How does a binder grip a surface where charged, polar and greasy groups lie side by side? This site on a PadR-like family transcriptional regulator from Halorientalis mixes all three across helices and loops, and any polar group that is buried needs a partner to replace the water it loses.

The target sequence: MSQSESPTHDDVSATDLSTFEKEVLFAITEIEAAGDEPYGLAIKSRLEDQLKMDVNHGRLYPNLDELVERGLIEKSELDKRTNEYSLTGAGKQLITEYAQRLEALAEKL

The starting binder, a nanobody: EVQLLESGGGEVQPGGSLRLSCAASGFIFEDDSLSWYRQAPGKQREWVSVIDSEGSTDYAESVKGRFTISRDNAKNTLYLQMSSLRAEDTAVYYCARAEFADGQFSISSWGQGTLVTVKP

Backbone model:
């Protein structure tokens, strides 16, 4: 397989994410900033507070897996019954760049 | 034994409609969340839609407004009504039984899949 023209995959930007996917990343960020572990039920609870609506397990977990696939979060076993979903370096960089973009736009108000 | 048997796939023109069915047996259908997933050639399987035991629904943003999930608990059947179909909807569609227990989410059962082809 030729590799000469292939970029690395990982130039995902916030504009490539759905609104729900961005809210998931924000929820994980808040949990980690508080020093807590971002397991699935914690993320669900935070999202419900952010969105002011119930969040279906059957929506949340497939979206977490998609964010893992994109390399923005990392799934690891917190214990035998619980998974943790942590921001990767790419995920942190995406959030930082998005914040910088929003700050630049706000400067134009 | 848990079984999920999809049907209703086929070829359709862009803008067309199809209705997928998933006949379920071997579990208490009305107690579970049920989902549709799809897998396009060369891609990973992706979530399409979910309906929980209370009838609450949710959709991937790429299909919202075009697809409708529903369930008939009396017939143990899950449906996906697809309309305004596009070439990117071409995939094998899978019915899936979702379980959430002890803080864990998993797909406990998959159907065999039914092929939907939207002609270019």
């Amino acid at each position: 397989m030729s590799q000469s023209e292939s970029p690395t995959h990982d130039d995902v930007s916030a504009t490539d994410l759905s609104t729900f996917e961005k809210e998931v990343l924000f929820a994980i960020t808040e949990i980690e900033a508080a020093g807590d572990e971002p397991y699935g039920l914690a993320i669900k609870s935070r999202l419900e507070d952010q969105l002011k609506m119930d969040v279906n397990h059957g929506r949340l977990y497939p979206n977490l897996d998609e964010l893992v696939e994109r390399g923005l979060i990392e799934k690891s076993e917190l214990d035998k019954r619980t998974n943790e979903y942590s921001l990767t370096g790419a995920g942190k960089q995406l959030i930082t760049e998005y914040a910088q973009r929003l700050e630049a736009l706000a400067e134009k108000l | 034994e848990v079984q999920l048997l999809e049907s209703g796939g086929g070829e359709v023109q862009p803008g067309g409609s199809l209705r997928l069915s998933c006949a379920a047996s071997g579990f208490i259908f009305e107690d579970d969340s049920l989902s549709w997933y799809r897998q396009a050639p060369g891609k990973q399987r992706e979530w399409v839609s979910v309906i929980d035991s209370e009838g609450s629904t949710d959709y991937a943003e790429s299909v919202k407004g075009r697809f409708t999930i529903s369930r008939d608990n009396a017939k143990n059947t899950l449906y996906l009504q697809m309309s305004s179909l596009r070439a990117e909807d071409t995939a094998v569609y899978y019915c899936a039984r979702a379980e959430f227990a002890d803080g864990q989410f998993s797909i406990s059962s998959w159907g065999q899949g039914t092929l939907v082809t939207v002609k270019p």

Numbering runs sequentially along each chain, not by an antibody scheme. All structures and binding effects here come from computed models of the complex, not from measurement.

## Candidate 1: Q104V

In the binder's CDR3, Q104 rests on target R81 and hydrogen-bonds to its backbone and to target N83. What happens with the nonpolar mutation Q104V?

Predicted binding is about the same, and the starting design remains the running best. Valine loses both bonds but still touches R81, suggesting that those bonds bring little net gain.

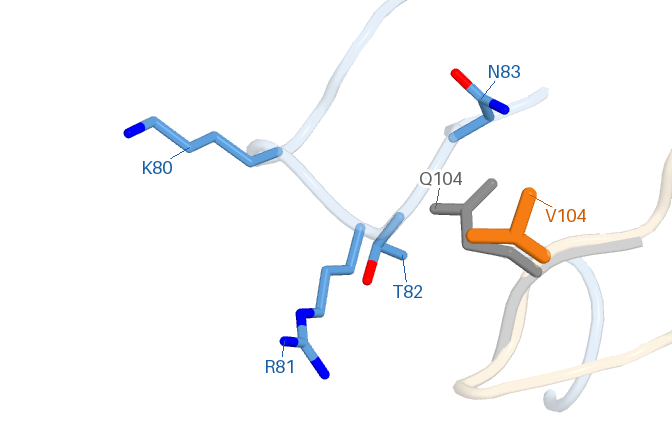
Q104V near target R81 and N83, with the old side chain gray, the new one orange and target residues blue. Dashes in these pictures mark polar contacts in a single prediction; only those that persist from model to model count as bonds in the text.

## Candidate 2: V50Q

Binder V50, in CDR2, lies against G58 on a target helix. How does the longer, polar side chain of V50Q fare?

The modelled interaction gets weaker, with no reliable placement of the binder. Glycine allows a close approach, which probably leaves little room for glutamine.

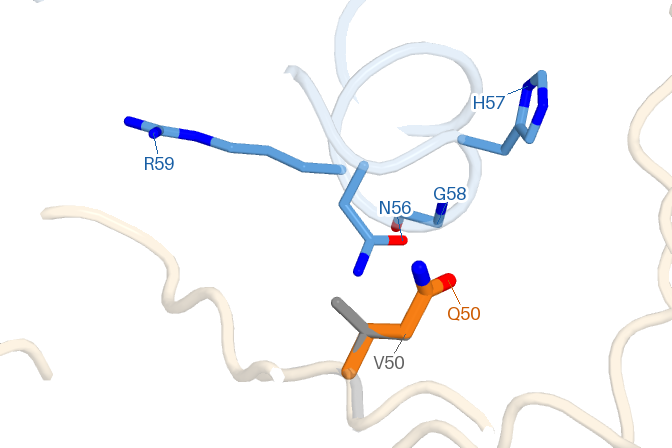
V50Q laid onto the earlier pose, beside target G58 and R59.

## Candidate 3: S56T, G103S, F105S

Binder S56 in CDR2 grazes target N56. In CDR3, G103 brushes target Y61 and R81, while F105 covers target H57, G58, Y61 and P62. What follows from S56T, G103S and F105S?

Predicted binding is weaker, and the new contacts are uncertain. Losing the broad phenyl ring is a plausible cause, though the three mutations are not separated.

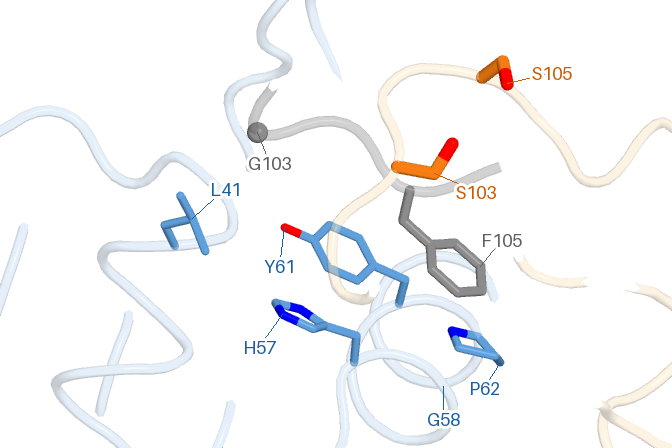
F105S and G103S on the earlier pose, with target H57, Y61 and P62.

## Candidate 4: D58S

The binder's CDR2 residue D58 forms a salt bridge with target R59. What does D58S, a neutral hydroxyl, do?

It weakens the modelled interaction and leaves the pose in doubt. Serine can hydrogen-bond but cannot balance arginine's charge, so the ion pair likely matters.

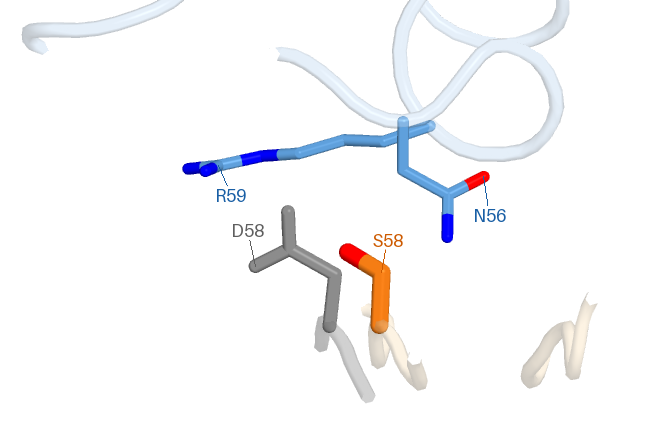
D58S beside target N56 and R59.

## Candidate 5: V50Y, S56K, D58P

Binder V50 meets target G58, binder S56 skims target N56, and binder D58 pairs with target R59. How does CDR2 respond to V50Y, S56K and D58P?

The result is weaker predicted binding, without a dependable pose. Tyrosine may crowd the helix, lysine may repel R59, and proline removes the acid; any of these could contribute.

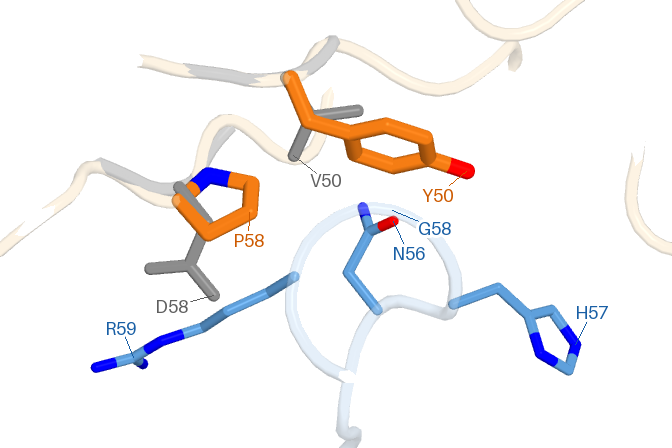
V50Y and D58P overlaid on the earlier pose, near target G58 and R59.

## Candidate 6: E30S, S56G, G103E

Binder E30 in CDR1 has no lasting contact, S56 just reaches target N56, and G103 lightly touches target Y61 and R81. What comes of E30S, S56G and G103E?

The modelled interaction gets stronger, and all three enter the running best. Binder E103 now lies against target L41 and hydrogen-bonds to target T82, while framework Q44 gains a bond to target E69. Binder S30 and G56 add no contacts, so glutamate's reach is the likeliest explanation, though it is not tested alone.

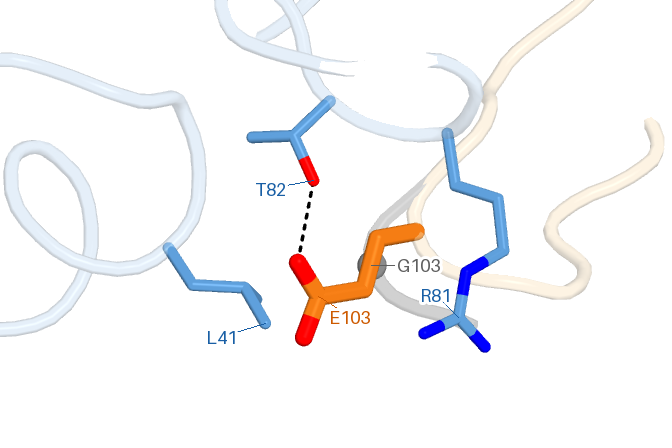
G103E among target L41, R81 and T82.

## Candidate 7: S33D, F100L, S108L

Binder F100 in CDR3 leans on target H57 and Y61; S33 in CDR1 and S108 in CDR3 have no steady partners. Where do S33D, F100L and S108L lead?

Predicted binding is stronger, making this the running best. Binder D33 hydrogen-bonds to H57, L100 keeps both ring contacts, and L108 stays unengaged. A few contacts elsewhere lapse, including binder Q104's bond to the target R81 backbone. The new histidine partner may outweigh these losses, but the gain belongs to the set.

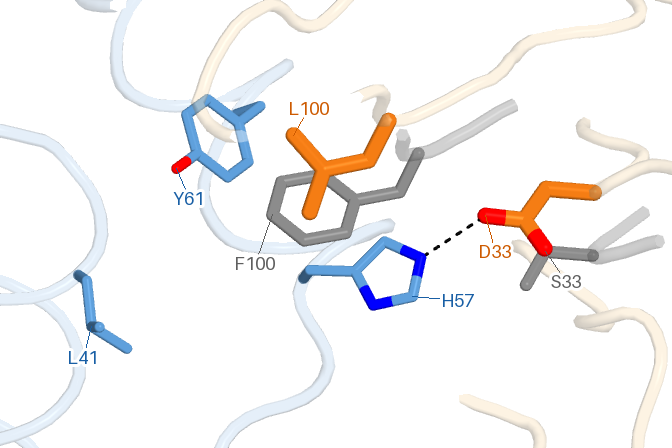
F100L and S33D with target H57 and Y61.

## Candidate 8: D52R, G56T, D58N

In CDR2, binder D52 hydrogen-bonds to target N56, G56 grazes the same residue, and D58 pairs with target R59. What is the effect of D52R, G56T and D58N?

The modelled interaction gets much weaker, and no trustworthy arrangement emerges. Removing two acids and adding a cation probably leaves this loop ill matched to R59.

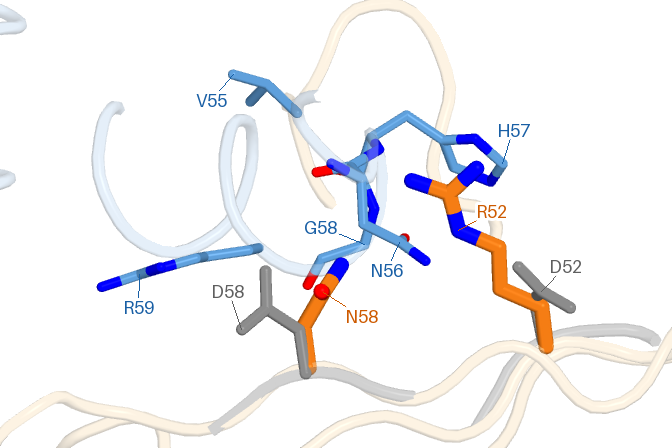
D52R and D58N placed on the earlier pose, near target N56 and R59.

## Candidate 9: L100T

Binder L100 touches target H57 and Y61. How does the smaller, more polar L100T compare?

Predicted binding is far weaker. Threonine keeps H57 but loses Y61, although binder E103 gains contact with target G40. Since phenylalanine and leucine both span the two rings, hydrophobic reach seems important.

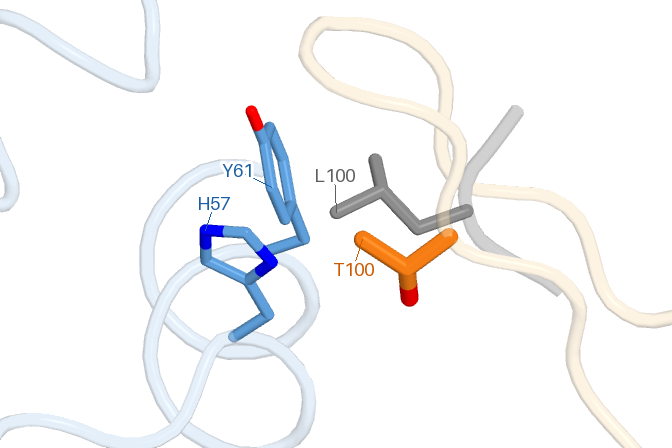
L100T next to target H57 and Y61.

## Candidate 10: G56Q, E103N, Q104Y

Binder G56 brushes target N56. Binder E103 hydrogen-bonds to target Y61 and the L41 and R81 backbones, while binder Q104 rests on R81 and bonds to target N83 and the K80 backbone. What do G56Q, E103N and Q104Y bring?

They greatly weaken the modelled interaction, leaving the contacts unresolved. Asparagine may be too short to maintain glutamate's network, though added bulk at the other positions could also interfere.

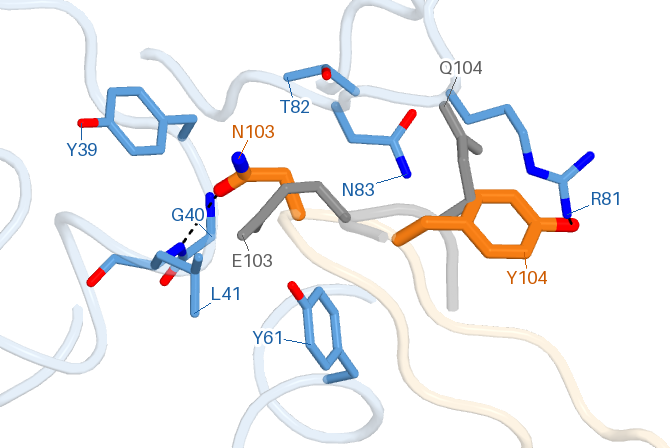
E103N and Q104Y amid target L41, Y61, R81 and N83.

## Candidate 11: V50S, D102E, F105K

Binder V50 contacts target G58, D102 in CDR3 forms a salt bridge with target R81, and F105 covers target Y61 and P62. How do V50S, D102E and F105K play out?

Predicted binding weakens sharply, and the binder's position is uncertain. Two nonpolar contacts turn polar, a likely cost, and the longer acid may shift the salt bridge.

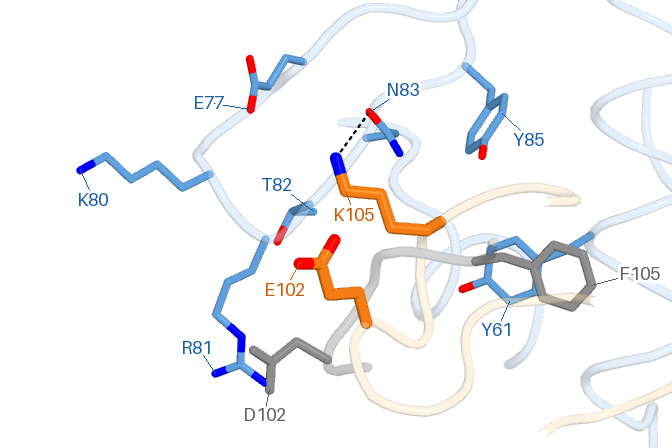
F105K and D102E with target Y61 and R81.

## Candidate 12: Q104I

Binder Q104 still lies on target R81, bonding to target N83 and the K80 backbone. What does Q104I change?

Predicted binding gets stronger, and isoleucine joins the running best. It gives up the hydrogen bonds but nestles against both R81 and target T82. Its extra carbon may provide packing that valine lacks, though valine appears in a different background.

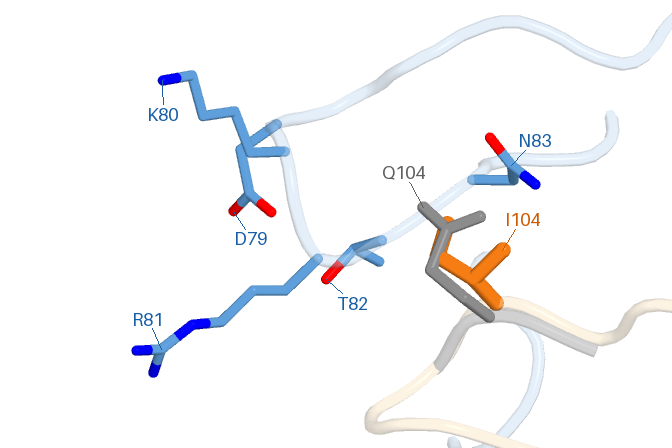
Q104I beside target R81, T82 and N83.

## Candidate 13: D33S, E103G, I104Q

Binder D33 bonds to target H57, E103 links target L41, Y61 and R81, and I104 contacts target R81 and T82. What if D33S, E103G and I104Q restore the starting residues?

The modelled interaction becomes far weaker, with no convincing pose. This fits a joint contribution from the three side chains, without showing how much either acid supplies.

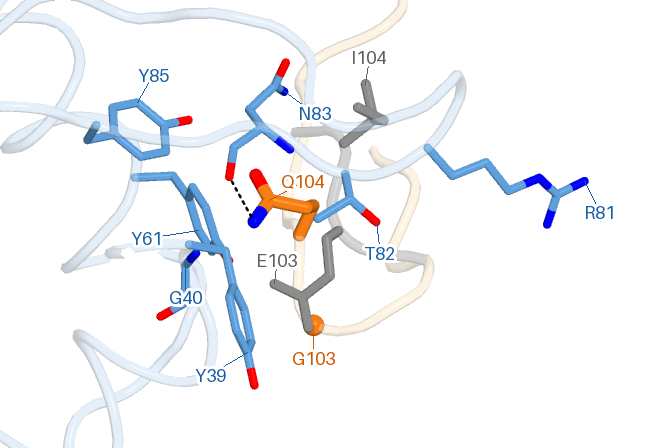
E103G and I104Q near target Y61, R81 and T82.

## Candidate 14: I28T

Binder I28 in CDR1 makes no persistent target contact. Does I28T matter?

Predicted binding is essentially unchanged, so the running best keeps isoleucine. Threonine finds no partner either, presumably because the position lies outside the interface.

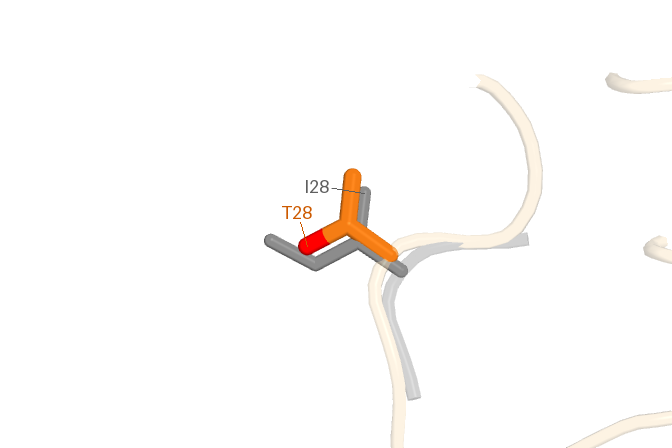
I28T, with no target residue close enough to draw.

## Candidate 15: D52Y

Binder D52 hydrogen-bonds to target N56. How does the aromatic mutation D52Y sit here?

Much weaker predicted binding follows, and the complex cannot be placed with confidence. A short acid probably suits this spot, whereas tyrosine adds bulk and removes charge near target R59.

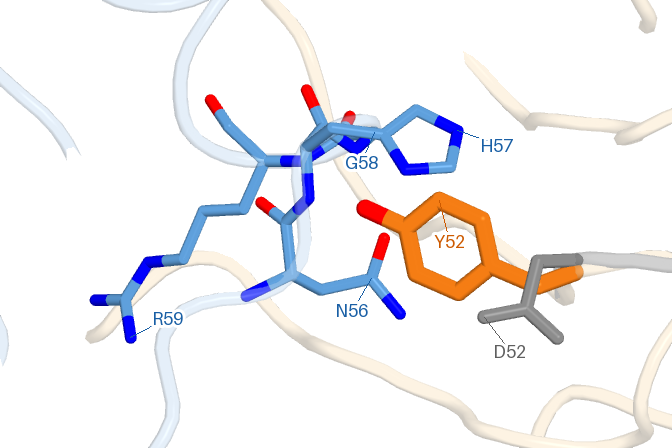
D52Y superimposed on the earlier pose, by target N56 and R59.

## Candidate 16: V50Y, L100Y, I104N

Binder V50 touches target G58, L100 meets target H57 and Y61, and I104 rests on target R81 and T82. What results from V50Y, L100Y and I104N?

The modelled interaction gets much weaker, and its geometry is unclear. The tyrosines may crowd the target helix, while asparagine may forfeit isoleucine's packing.

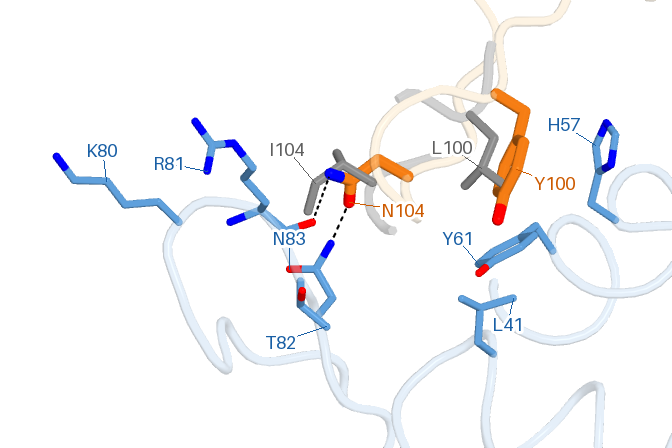
I104N and L100Y with target H57, Y61, R81 and T82.

## The design and its target

The overall best is candidate 12, carrying E30S, S33D, S56G, F100L, G103E, Q104I and S108L. Its predicted binding is far stronger than the starting design's, and its interface is modelled with moderate confidence.

Its sequence: EVQLLESGGGEVQPGGSLRLSCAASGFIFSDDDLSWYRQAPGKQREWVSVIDSEGGTDYAESVKGRFTISRDNAKNTLYLQMSSLRAEDTAVYYCARAELADEIFSILSWGQGTLVTVKP

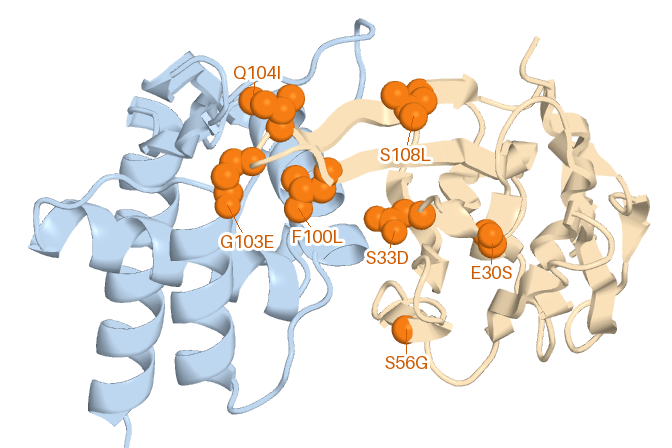
The whole final complex, with the target pale blue, the binder pale orange and mutated side chains as orange spheres.

The predictions favor nonpolar binder side chains along the target helix: compact V50 against G58, L100 across H57 and Y61, and probably F105 over Y61 and P62. Binder I104 extends this packing to target R81 and T82.

Around these, they favor binder acids with specific target partners: D52 with N56, D58 with R59 and, on evidence from combined mutations, D33 with H57, D102 with R81, and E103 with Y61 and the L41 backbone. Framework Q44, W47 and E61 add hydrogen bonds but are never varied. The models disfavor losing the CDR2 acids, placing long or bulky residues at binder positions 50 and 52, and making position 100 small and polar.